# Fitting a nanobody to a DUF2750 protein

The site on this DUF2750 domain-containing protein from Alteromonadales posed a problem of mixed chemistry. Hydrophobic side chains lay among charged and polar groups across helices, strands and loops. A binder had to cover the oily parts without depriving their polar neighbours of hydrogen-bonding partners.

Target sequence: MSELTEKQIAAIDSMSDQVRFDHLLKNIKQQQSVWTLANDSGCLLIDTGEEQCLLLFSHEQLAAYWGAQEHQEFQPLEIQLSVFTEKWLPGMANDGFYLACQPNLQGEAFVESPTEFAASFI

Starting nanobody sequence: EVQLVESGGGLVQPGGSLTLSCAASGFTISWDEMAWYRQAPGKKRELVAFITSSGGTLYMDSVKGRFTISRDNAKNSVYLQMNSLRAEDTAVYYCAAWEGPYGAASWGQGTLVTVSS

Folding the sequences together gives this model.
């Protein structure tokens, strides 16, 4: 997937949670990969008080811009979609973790279970 | 049994080069994010280089341009080419596999790299 322009990034950021979720699904199906944020100890997990969520992004730049706000020790990490859905998601479901899908810069996101998210790719 | 076995460590002079190898058995690395970590005496273990299942790479800043991580899925192996070695690169180097978002789940026993004149 080619690089996003600043206008495209702002447009995605202004979308509703549902539209950003739909945008995420469309892009990761096409590119067969998904982006998250990681450091030397693992991926960034955000505690919402009720759930711990792995952040998902369609593009490296979206992950980088989001992480640069308050999580500069994390960097974008690309994961093959097949590895994510077949290996990561089952373990996360078993451990009770959720997904925060394409969060905006204010931290709002559609939150989805690993099981429901995986069903989008059957 | 899942095993990661490192090799290729040794004594080398500053400015020299070494290639570390990591042979995996008991699982197929093509499904894993693979990494090299290092630990110097008295220091925390730190990520040196990371390679995704799709071949994307990430390096710590101090080794960018000097170290190269690669994978050979047919040989079930990961490599670290280390060039322009410095004294601060002296450490035990560990191969690791990530199997999810929690970081390394499997570790090798390590191979010692000593950079000294």
């Amino acid at each position: 997937m080619s690089e996003l322009t600043e206008k495209q990034i702002a447009a995605i950021d202004s979308m509703s949670d549902q539209v950003r979720f739909d945008h995420l699904l469309k892009n990761i199906k096409q590119q067969q990969s998904v982006w998250t944020l990681a450091n030397d100890s693992g991926c960034l997990l955000i505690d919402t008080g009720e759930e711990q969520c792995l952040l998902l992004f369609s593009h490296e730049q979206l992950a980088a811009y989001w992480g640069a706000q308050e999580h500069q020790e994390f960097q974008p990490l690309e994961i093959q979609l097949s590895v994510f859905t077949e290996k990561w998601l089952p373990g996360m479901a078993n451990d009770g973790f959720y997904l925060a899908c394409q969060p905006n810069l204010q931290g709002e996101a559609f939150v989805e279970s690993p099981t429901e998210f995986a069903a989008s790719f059957i | 049994e899942v095993q990661l076995v490192e090799s290729g460590g040794g004594l080398v002079q500053p400015g020299g080069s070494l290639t570390l190898s990591c042979a995996a058995s008991g699982f197929t690395i093509s499904w894993d994010e693979m990494a090299w970590y290092r630990q110097a005496p008295g220091k925390k273990r730190e990520l040196v280089a990371f390679i995704t299942s799709s071949g994307g790479t990430l390096y710590m800043d101090s080794v960018k341009g000097r170290f190269t991580i690669s994978r050979d899925n047919a040989k079930n192996s990961v490599y670290l080419q280390m060039n322009s070695l410095r004294a601060e690169d002296t450490a035990v180097y560990y191969c690791a596999a990530w199997e999810g978002p929690y970081g390394a789940a499997s570790w090798g026993q390590g191979t010692l790299v000593t950079v000294s004149s």

The structures were modelled, so every effect on binding described here is a prediction. Numbering runs sequentially along each chain, without an antibody scheme.

The starting nanobody engaged the target through its three binding loops, CDR1 to CDR3, and through framework residues Tyr37 and Leu47. Each candidate carried substitutions in the nanobody and was compared with the baseline, the best design up to that point.

## 1. Glu33 to Asn and Pro101 to Tyr

Glu33 in CDR1 grazed target Ile79, Val83 and Trp88. Pro101 in CDR3 nestled against target Cys43, Trp88 and Met92, sharing a backbone hydrogen bond with Cys43. The candidate was predicted to bind far more weakly, and no reliable complex emerged. Tyrosine may have crowded the proline's pocket, but either substitution could have been responsible.

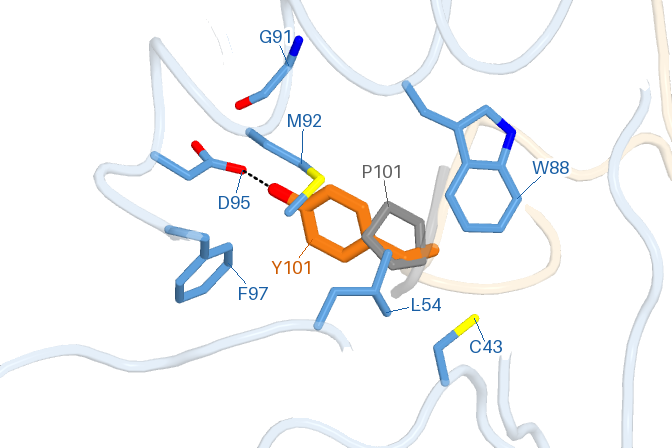
Pro101 to Tyr, with the old side chain gray, the new one orange, and target residues including Cys43, Trp88 and Met92 blue. Here and below, any dashes link polar atoms that lie close in one sampled model; the description keeps to bonds found in a majority of the models.

## 2. Glu99 to Asn

Glu99 in CDR3 rested against target Lys87. The substitution was predicted to be neutral, and the baseline stayed. Asn99 only brushed target Lys87 and Trp88, suggesting that neither glutamate's charge nor its packing offered much net benefit.

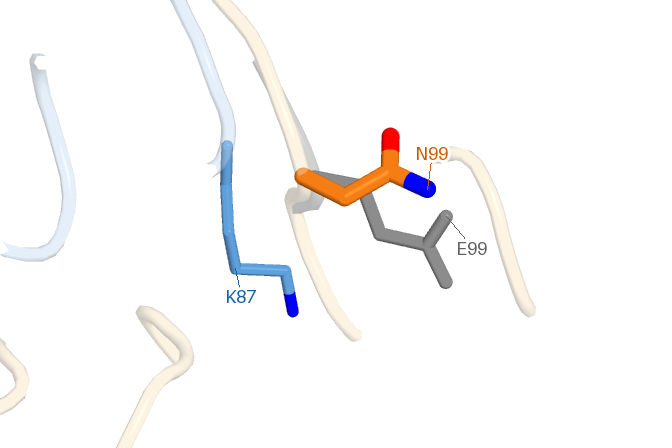
Glu99 to Asn beside target Lys87.

## 3. Leu58 to Arg

Leu58 in CDR2 lay against target Gln75. This candidate was predicted to bind more tightly and became the baseline. Arg58 made light contact with target Ala38, Asn39, Gln75 and Pro76. Elsewhere, binder Trp31 gained contact with target Ser82, while binder Tyr37 lost its packing against target Asp40. A flexible, charged side chain may have suited this fairly polar patch better than leucine.

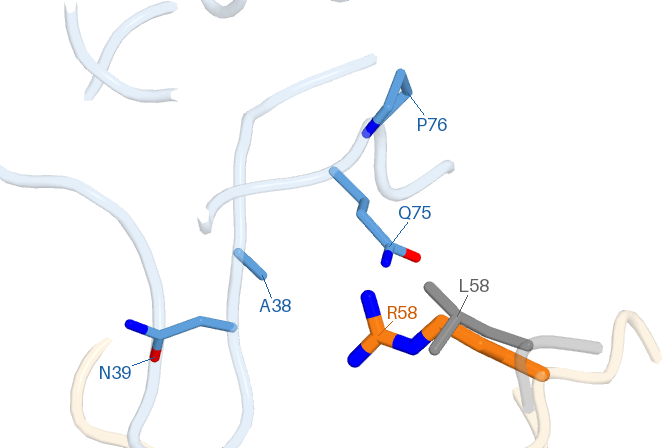
Leu58 to Arg near target Ala38, Asn39, Gln75 and Pro76.

## 4. Glu33 to Met

Glu33 sat just within reach of target Ile79, Val83 and Trp88. The predicted effect of methionine was negative, even though it settled against target Leu77 and Trp88. The added hydrophobic contact apparently failed to replace something the carboxylate supplied, perhaps a polar interaction.

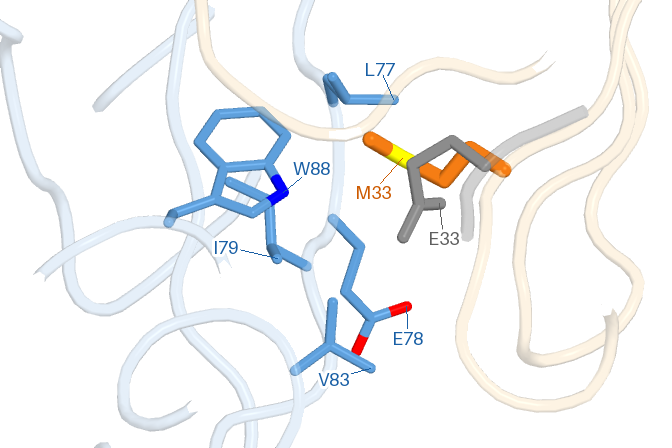
Glu33 to Met among target Leu77, Ile79, Val83 and Trp88.

## 5. Pro101 to Gly

Pro101 occupied the pocket formed by target Cys43, Trp88 and Met92. Glycine was predicted to be strongly deleterious, and the nanobody could not be placed with confidence. Removing the ring probably cost both hydrophobic contact and the stiffness that aligned the backbone with target Cys43.

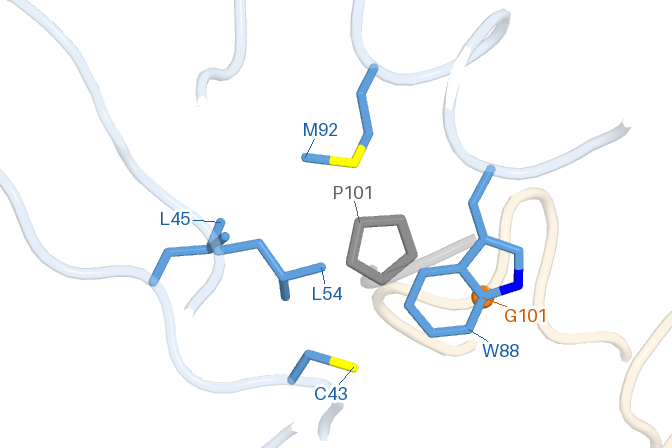
Pro101 to Gly beside target Cys43, Trp88 and Met92.

## 6. Ser53 to Arg and Gly103 to Asn

Ser53 in CDR2 hydrogen-bonded to target Gln80, while Gly103 in CDR3 skimmed target Ser41 and Gly42. The pair underperformed badly in silico, leaving the binding mode uncertain. Both substitutions enlarged small residues, so crowding was plausible at either position.

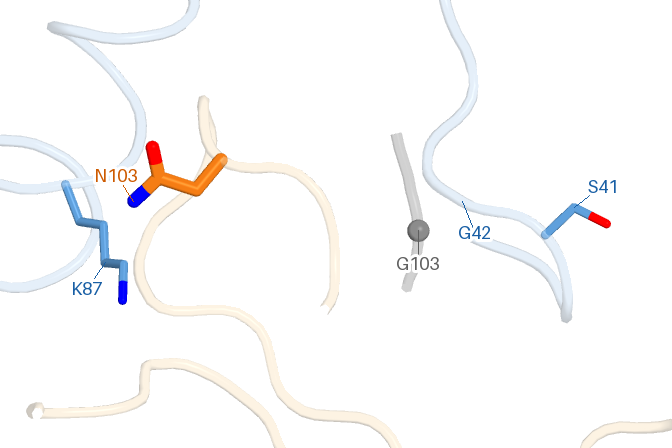
Gly103 to Asn, overlaid on the earlier design's pose, near target Ser41, Gly42 and Lys87.

## 7. Glu99 to Asp

Glu99 still leaned on target Lys87. Shortening it by one methylene was predicted to be beneficial, and Asp99 joined Arg58 in the baseline. The aspartate made no persistent target contact, but binder Glu33 gained a hydrogen bond to target Trp88, and binder Trp31 lost its contact with target Ser82. The benefit may have been indirect, through loop shape. Since the similarly sized asparagine had been neutral, charge perhaps mattered alongside length.

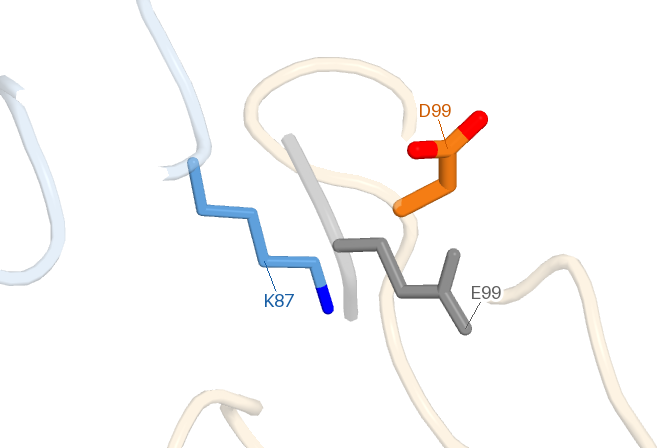
Glu99 to Asp beside target Lys87.

## 8. Trp31 to Phe and Tyr102 to Arg

Trp31 in CDR1 covered target Val83 and Glu86. Tyr102 in CDR3 hydrogen-bonded to target Asp95 and lay against Phe97. Together the substitutions were predicted to be neutral, and neither was kept.

Both new side chains preserved the old packing, but the hydrogen bonds to target Asp95 and Trp88 disappeared. Binder Ser54, Trp98 and Asp99 gained contacts with target Gln80, Ser41 and Lys87, respectively, so gains and losses may have cancelled.

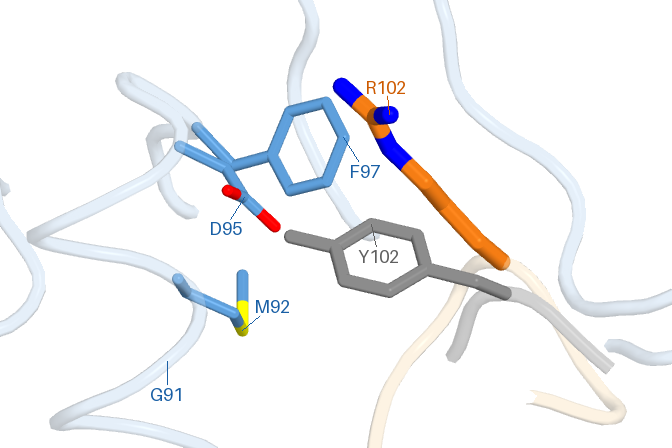
Tyr102 to Arg near target Gly91, Met92, Asp95 and Phe97.

## 9. Trp98 to Leu

Trp98 in CDR3 lay across target Ala38 and Gly42. The leucine candidate was predicted to bind much more weakly and had no dependable docking arrangement. Small residues like these leave the target backbone accessible, and a broad, flat ring probably covered it better than a short, branched chain could.

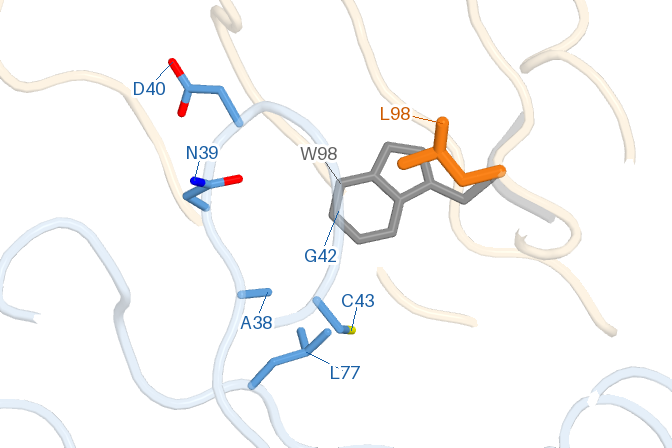
Trp98 to Leu, overlaid on the earlier design's pose, near target Ala38, Asp40 and Gly42.

## 10. Pro101 to Phe

Pro101 combined a backbone hydrogen bond to target Cys43 with packing against Cys43, Trp88 and Met92. The predicted effect was strongly negative, with no trustworthy bound structure. Hydrophobicity alone seemed insufficient, perhaps because phenylalanine added bulk while releasing proline's restraint on the backbone.

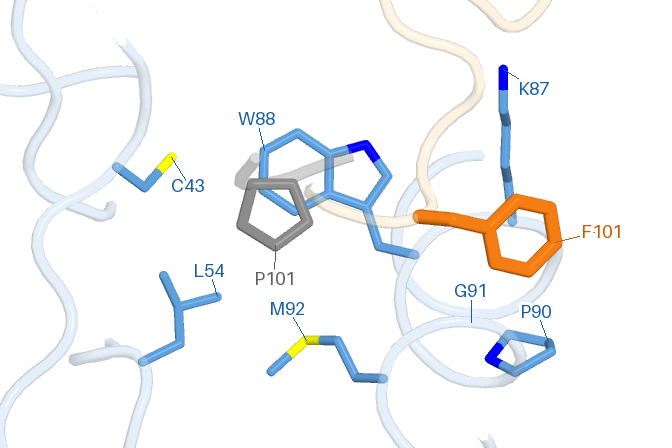
Pro101 to Phe, overlaid on the earlier design's pose, among target Cys43, Trp88 and Met92.

## 11. Trp98 to Arg

The Trp98 ring covered target Ala38 and Gly42. Arginine was predicted to be highly deleterious, and the complex could not be modelled reliably. Taken with leucine, this suggested that neither long reach nor an oily side chain could stand in for tryptophan's aromatic face.

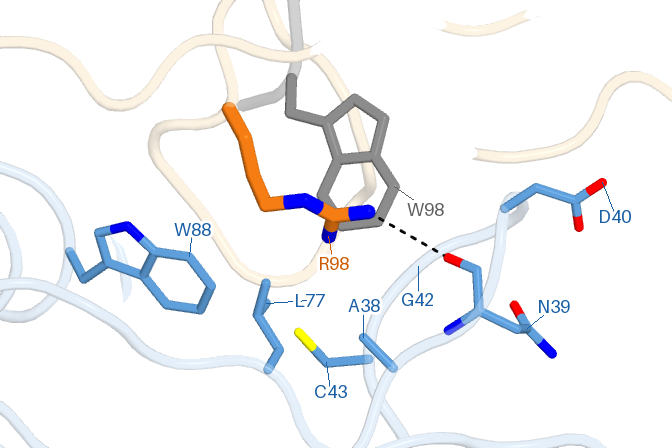
Trp98 to Arg near target Ala38, Asp40 and Gly42.

## 12. Ser53 to Glu and Arg58 to Asp

In this baseline, Ser53 only grazed target Val83, and Arg58 brushed target Ala38, Gln75, Pro76 and Leu77. The candidate underperformed by a wide margin in silico and adopted no convincing orientation. Added negative charge may have been repelled by acidic target residues such as Asp40 and Glu78, although the two substitutions could not be judged separately.

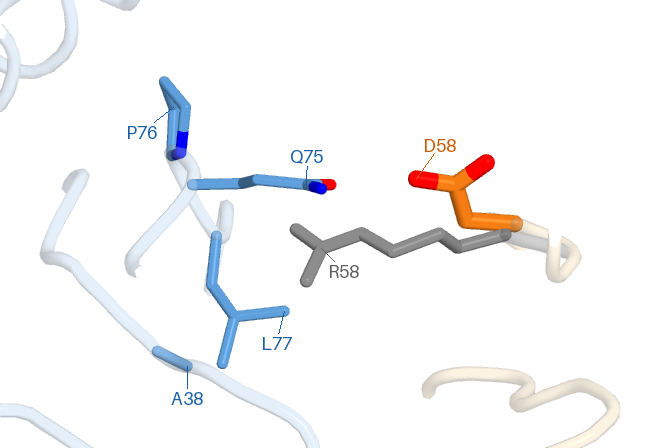
Arg58 to Asp, overlaid on the earlier design's pose, near target Ala38, Gln75, Pro76 and Leu77.

## 13. Phe50 to Tyr

Phe50 in CDR2 pressed against target Leu77. With tyrosine, the nanobody was predicted to bind far more weakly, and its placement became uncertain. The only addition was a hydroxyl, which may have lacked room or a hydrogen-bonding partner at this hydrophobic contact.

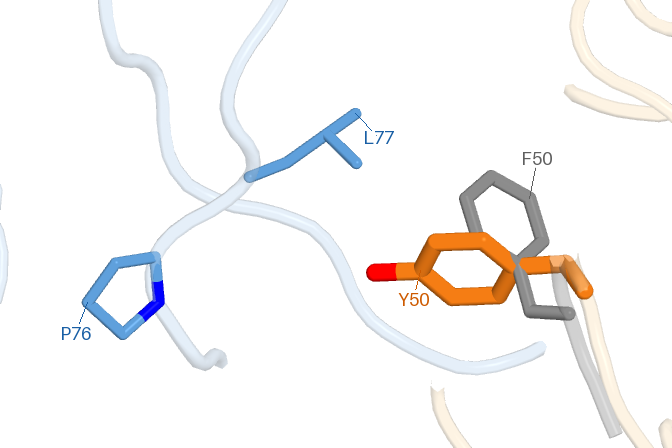
Phe50 to Tyr beside target Pro76 and Leu77.

## 14. Ser53 to Asn and Arg58 to Leu

Ser53 lightly touched target Val83, while Arg58 skirted target Ala38 and Gln75 through Leu77. The combined predicted effect was strongly negative. Asn53 packed against target Val83, Leu58 just reached target Gln75, and binder Glu33 lost its bond to target Trp88. Undoing the favourable arginine probably contributed, and asparagine may have added a cost of its own.

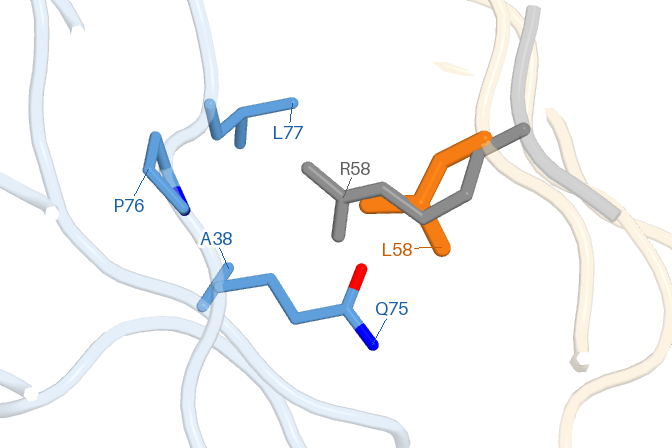
Arg58 to Leu near target Ala38, Gln75, Pro76 and Leu77.

## 15. Phe50 to Arg

Phe50 provided a nonpolar partner for target Leu77. Arginine was predicted to be strongly deleterious. It hydrogen-bonded to the backbone of target Asn39, but the Leu77 packing vanished, as did the bond from binder Glu33 to target Trp88. Like tyrosine, it pointed to a preference for a wholly nonpolar ring.

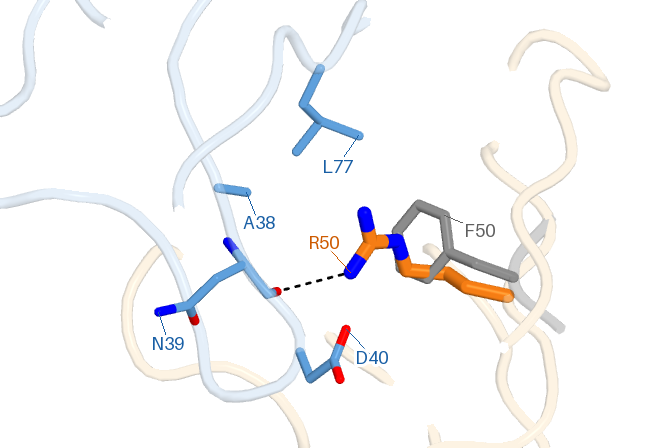
Phe50 to Arg among target Ala38, Asn39, Asp40 and Leu77.

## 16. Gly103 to Ser

Gly103 passed close to target Ser41 and Gly42. The serine candidate underperformed severely in silico and yielded no reliable complex. Glycine's faint contacts did not explain so large an effect. It may have allowed a close approach, or a backbone conformation, that a side chain disfavoured.

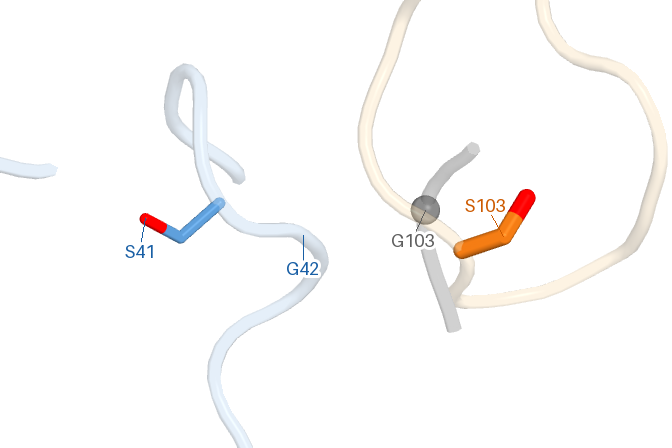
Gly103 to Ser beside target Ser41 and Gly42.

## 17. Pro101 to Leu

Pro101 sat among target Cys43, Trp88 and Met92. The candidate was predicted to bind much more weakly. Yet Leu101 kept those contacts and the backbone hydrogen bond, and also reached target Leu45 and Phe97. Binder Ser54 gained contact with target Gln80, while binder Glu33 lost its bond to target Trp88. The richer packing did not account for the outcome, but loss of proline's rigidity could explain every replacement tried here.

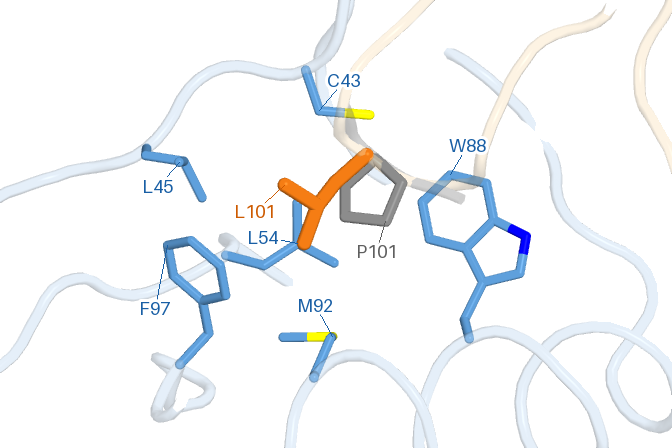
Pro101 to Leu among target Cys43, Leu45, Trp88, Met92 and Phe97.

## 18. Thr52 to His

Thr52 in CDR2 made glancing contact with target Leu77 and Glu78. The predicted effect of histidine was large and negative. His52 packed against both residues and hydrogen-bonded to the Glu78 backbone, but binder Glu33 lost its bond to target Trp88. Accommodating the larger ring may have disturbed the neighbouring interface.

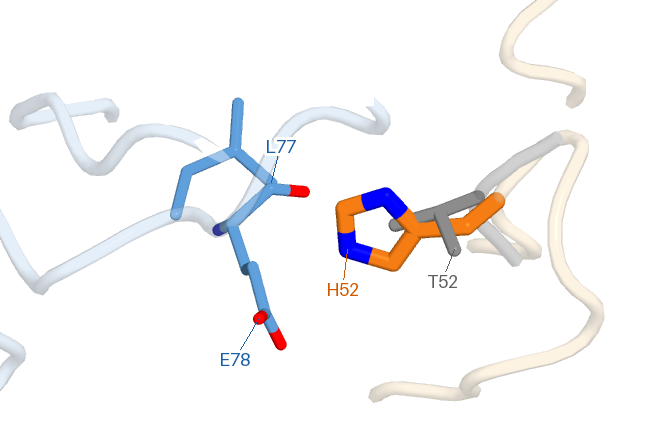
Thr52 to His beside target Leu77 and Glu78.

## 19. Ser53 to Thr and Tyr102 to Gly

Ser53 grazed target Val83, while Tyr102 hydrogen-bonded to target Asp95 and rested on Phe97. This candidate outperformed the baseline in silico, and both substitutions were kept.

Thr53 hydrogen-bonded to target Gln80 and packed against Val83, whereas Gly102 only skimmed target Ser41 and Gly42. Binder Ser54 and Trp98 gained contacts with target Gln80 and Ser41, respectively, and binder Glu33 lost its bond to target Trp88. Threonine's hydroxyl and methyl plausibly suited its mixed surroundings, and glycine may have let CDR3 settle, but neither was tested alone.

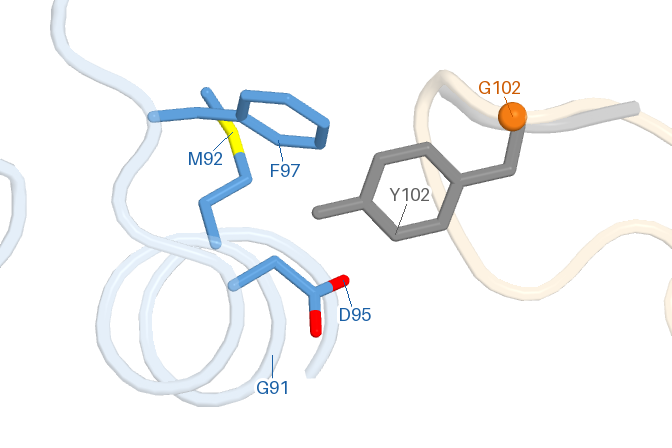
Tyr102 to Gly near target Gly91, Met92, Asp95 and Phe97.

## The best design and what the target favoured

Candidate 19 was the best overall. It carried Ser53 to Thr, Leu58 to Arg, Glu99 to Asp and Tyr102 to Gly, and was predicted to bind far more tightly than the start, with a confidently modelled interface.

Final sequence: EVQLVESGGGLVQPGGSLTLSCAASGFTISWDEMAWYRQAPGKKRELVAFITTSGGTRYMDSVKGRFTISRDNAKNSVYLQMNSLRAEDTAVYYCAAWDGPGGAASWGQGTLVTVSS

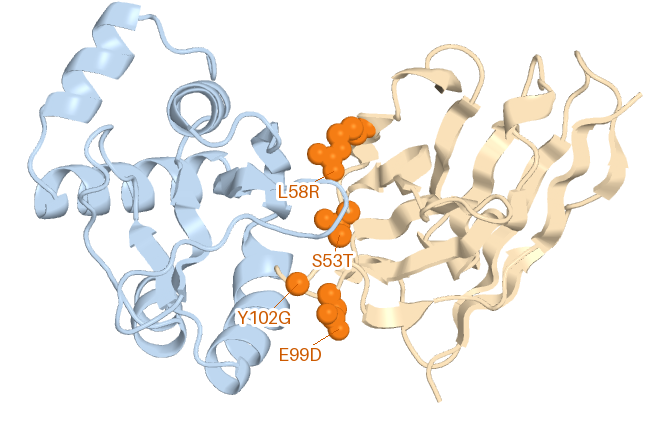
The whole final complex, with the target pale blue, the binder pale orange and the side chains that differ from the start as orange spheres.

The predictions favoured a binder built around Phe50, Trp98 and Pro101: a nonpolar ring on target Leu77, a broad aromatic face over target Ala38, Ser41 and Gly42, and a rigid proline against target Cys43, Trp88, Met92 and Phe97, backbone-bonded to Cys43. Around them, binder Trp31 covered target Val83 and Glu86. Binder Asp32 formed a salt bridge with target Lys87, and binder Tyr37 and Leu47 met target Asp40, though these three were never varied.

Elsewhere on the binder, the predictions favoured Glu33, Arg58, Asp99, and Thr53 paired with Gly102. The hydrogen bonds to target Asp95 and Trp88 appeared dispensable, since the best design had neither. The changes to avoid were replacing Trp98 or Pro101, adding polarity at Phe50, enlarging Thr52 or Gly103, and making positions 53 and 58 both acidic. Extra contacts alone were a poor guide, because the modelled site seemed to reward shape and backbone fit more than added bulk.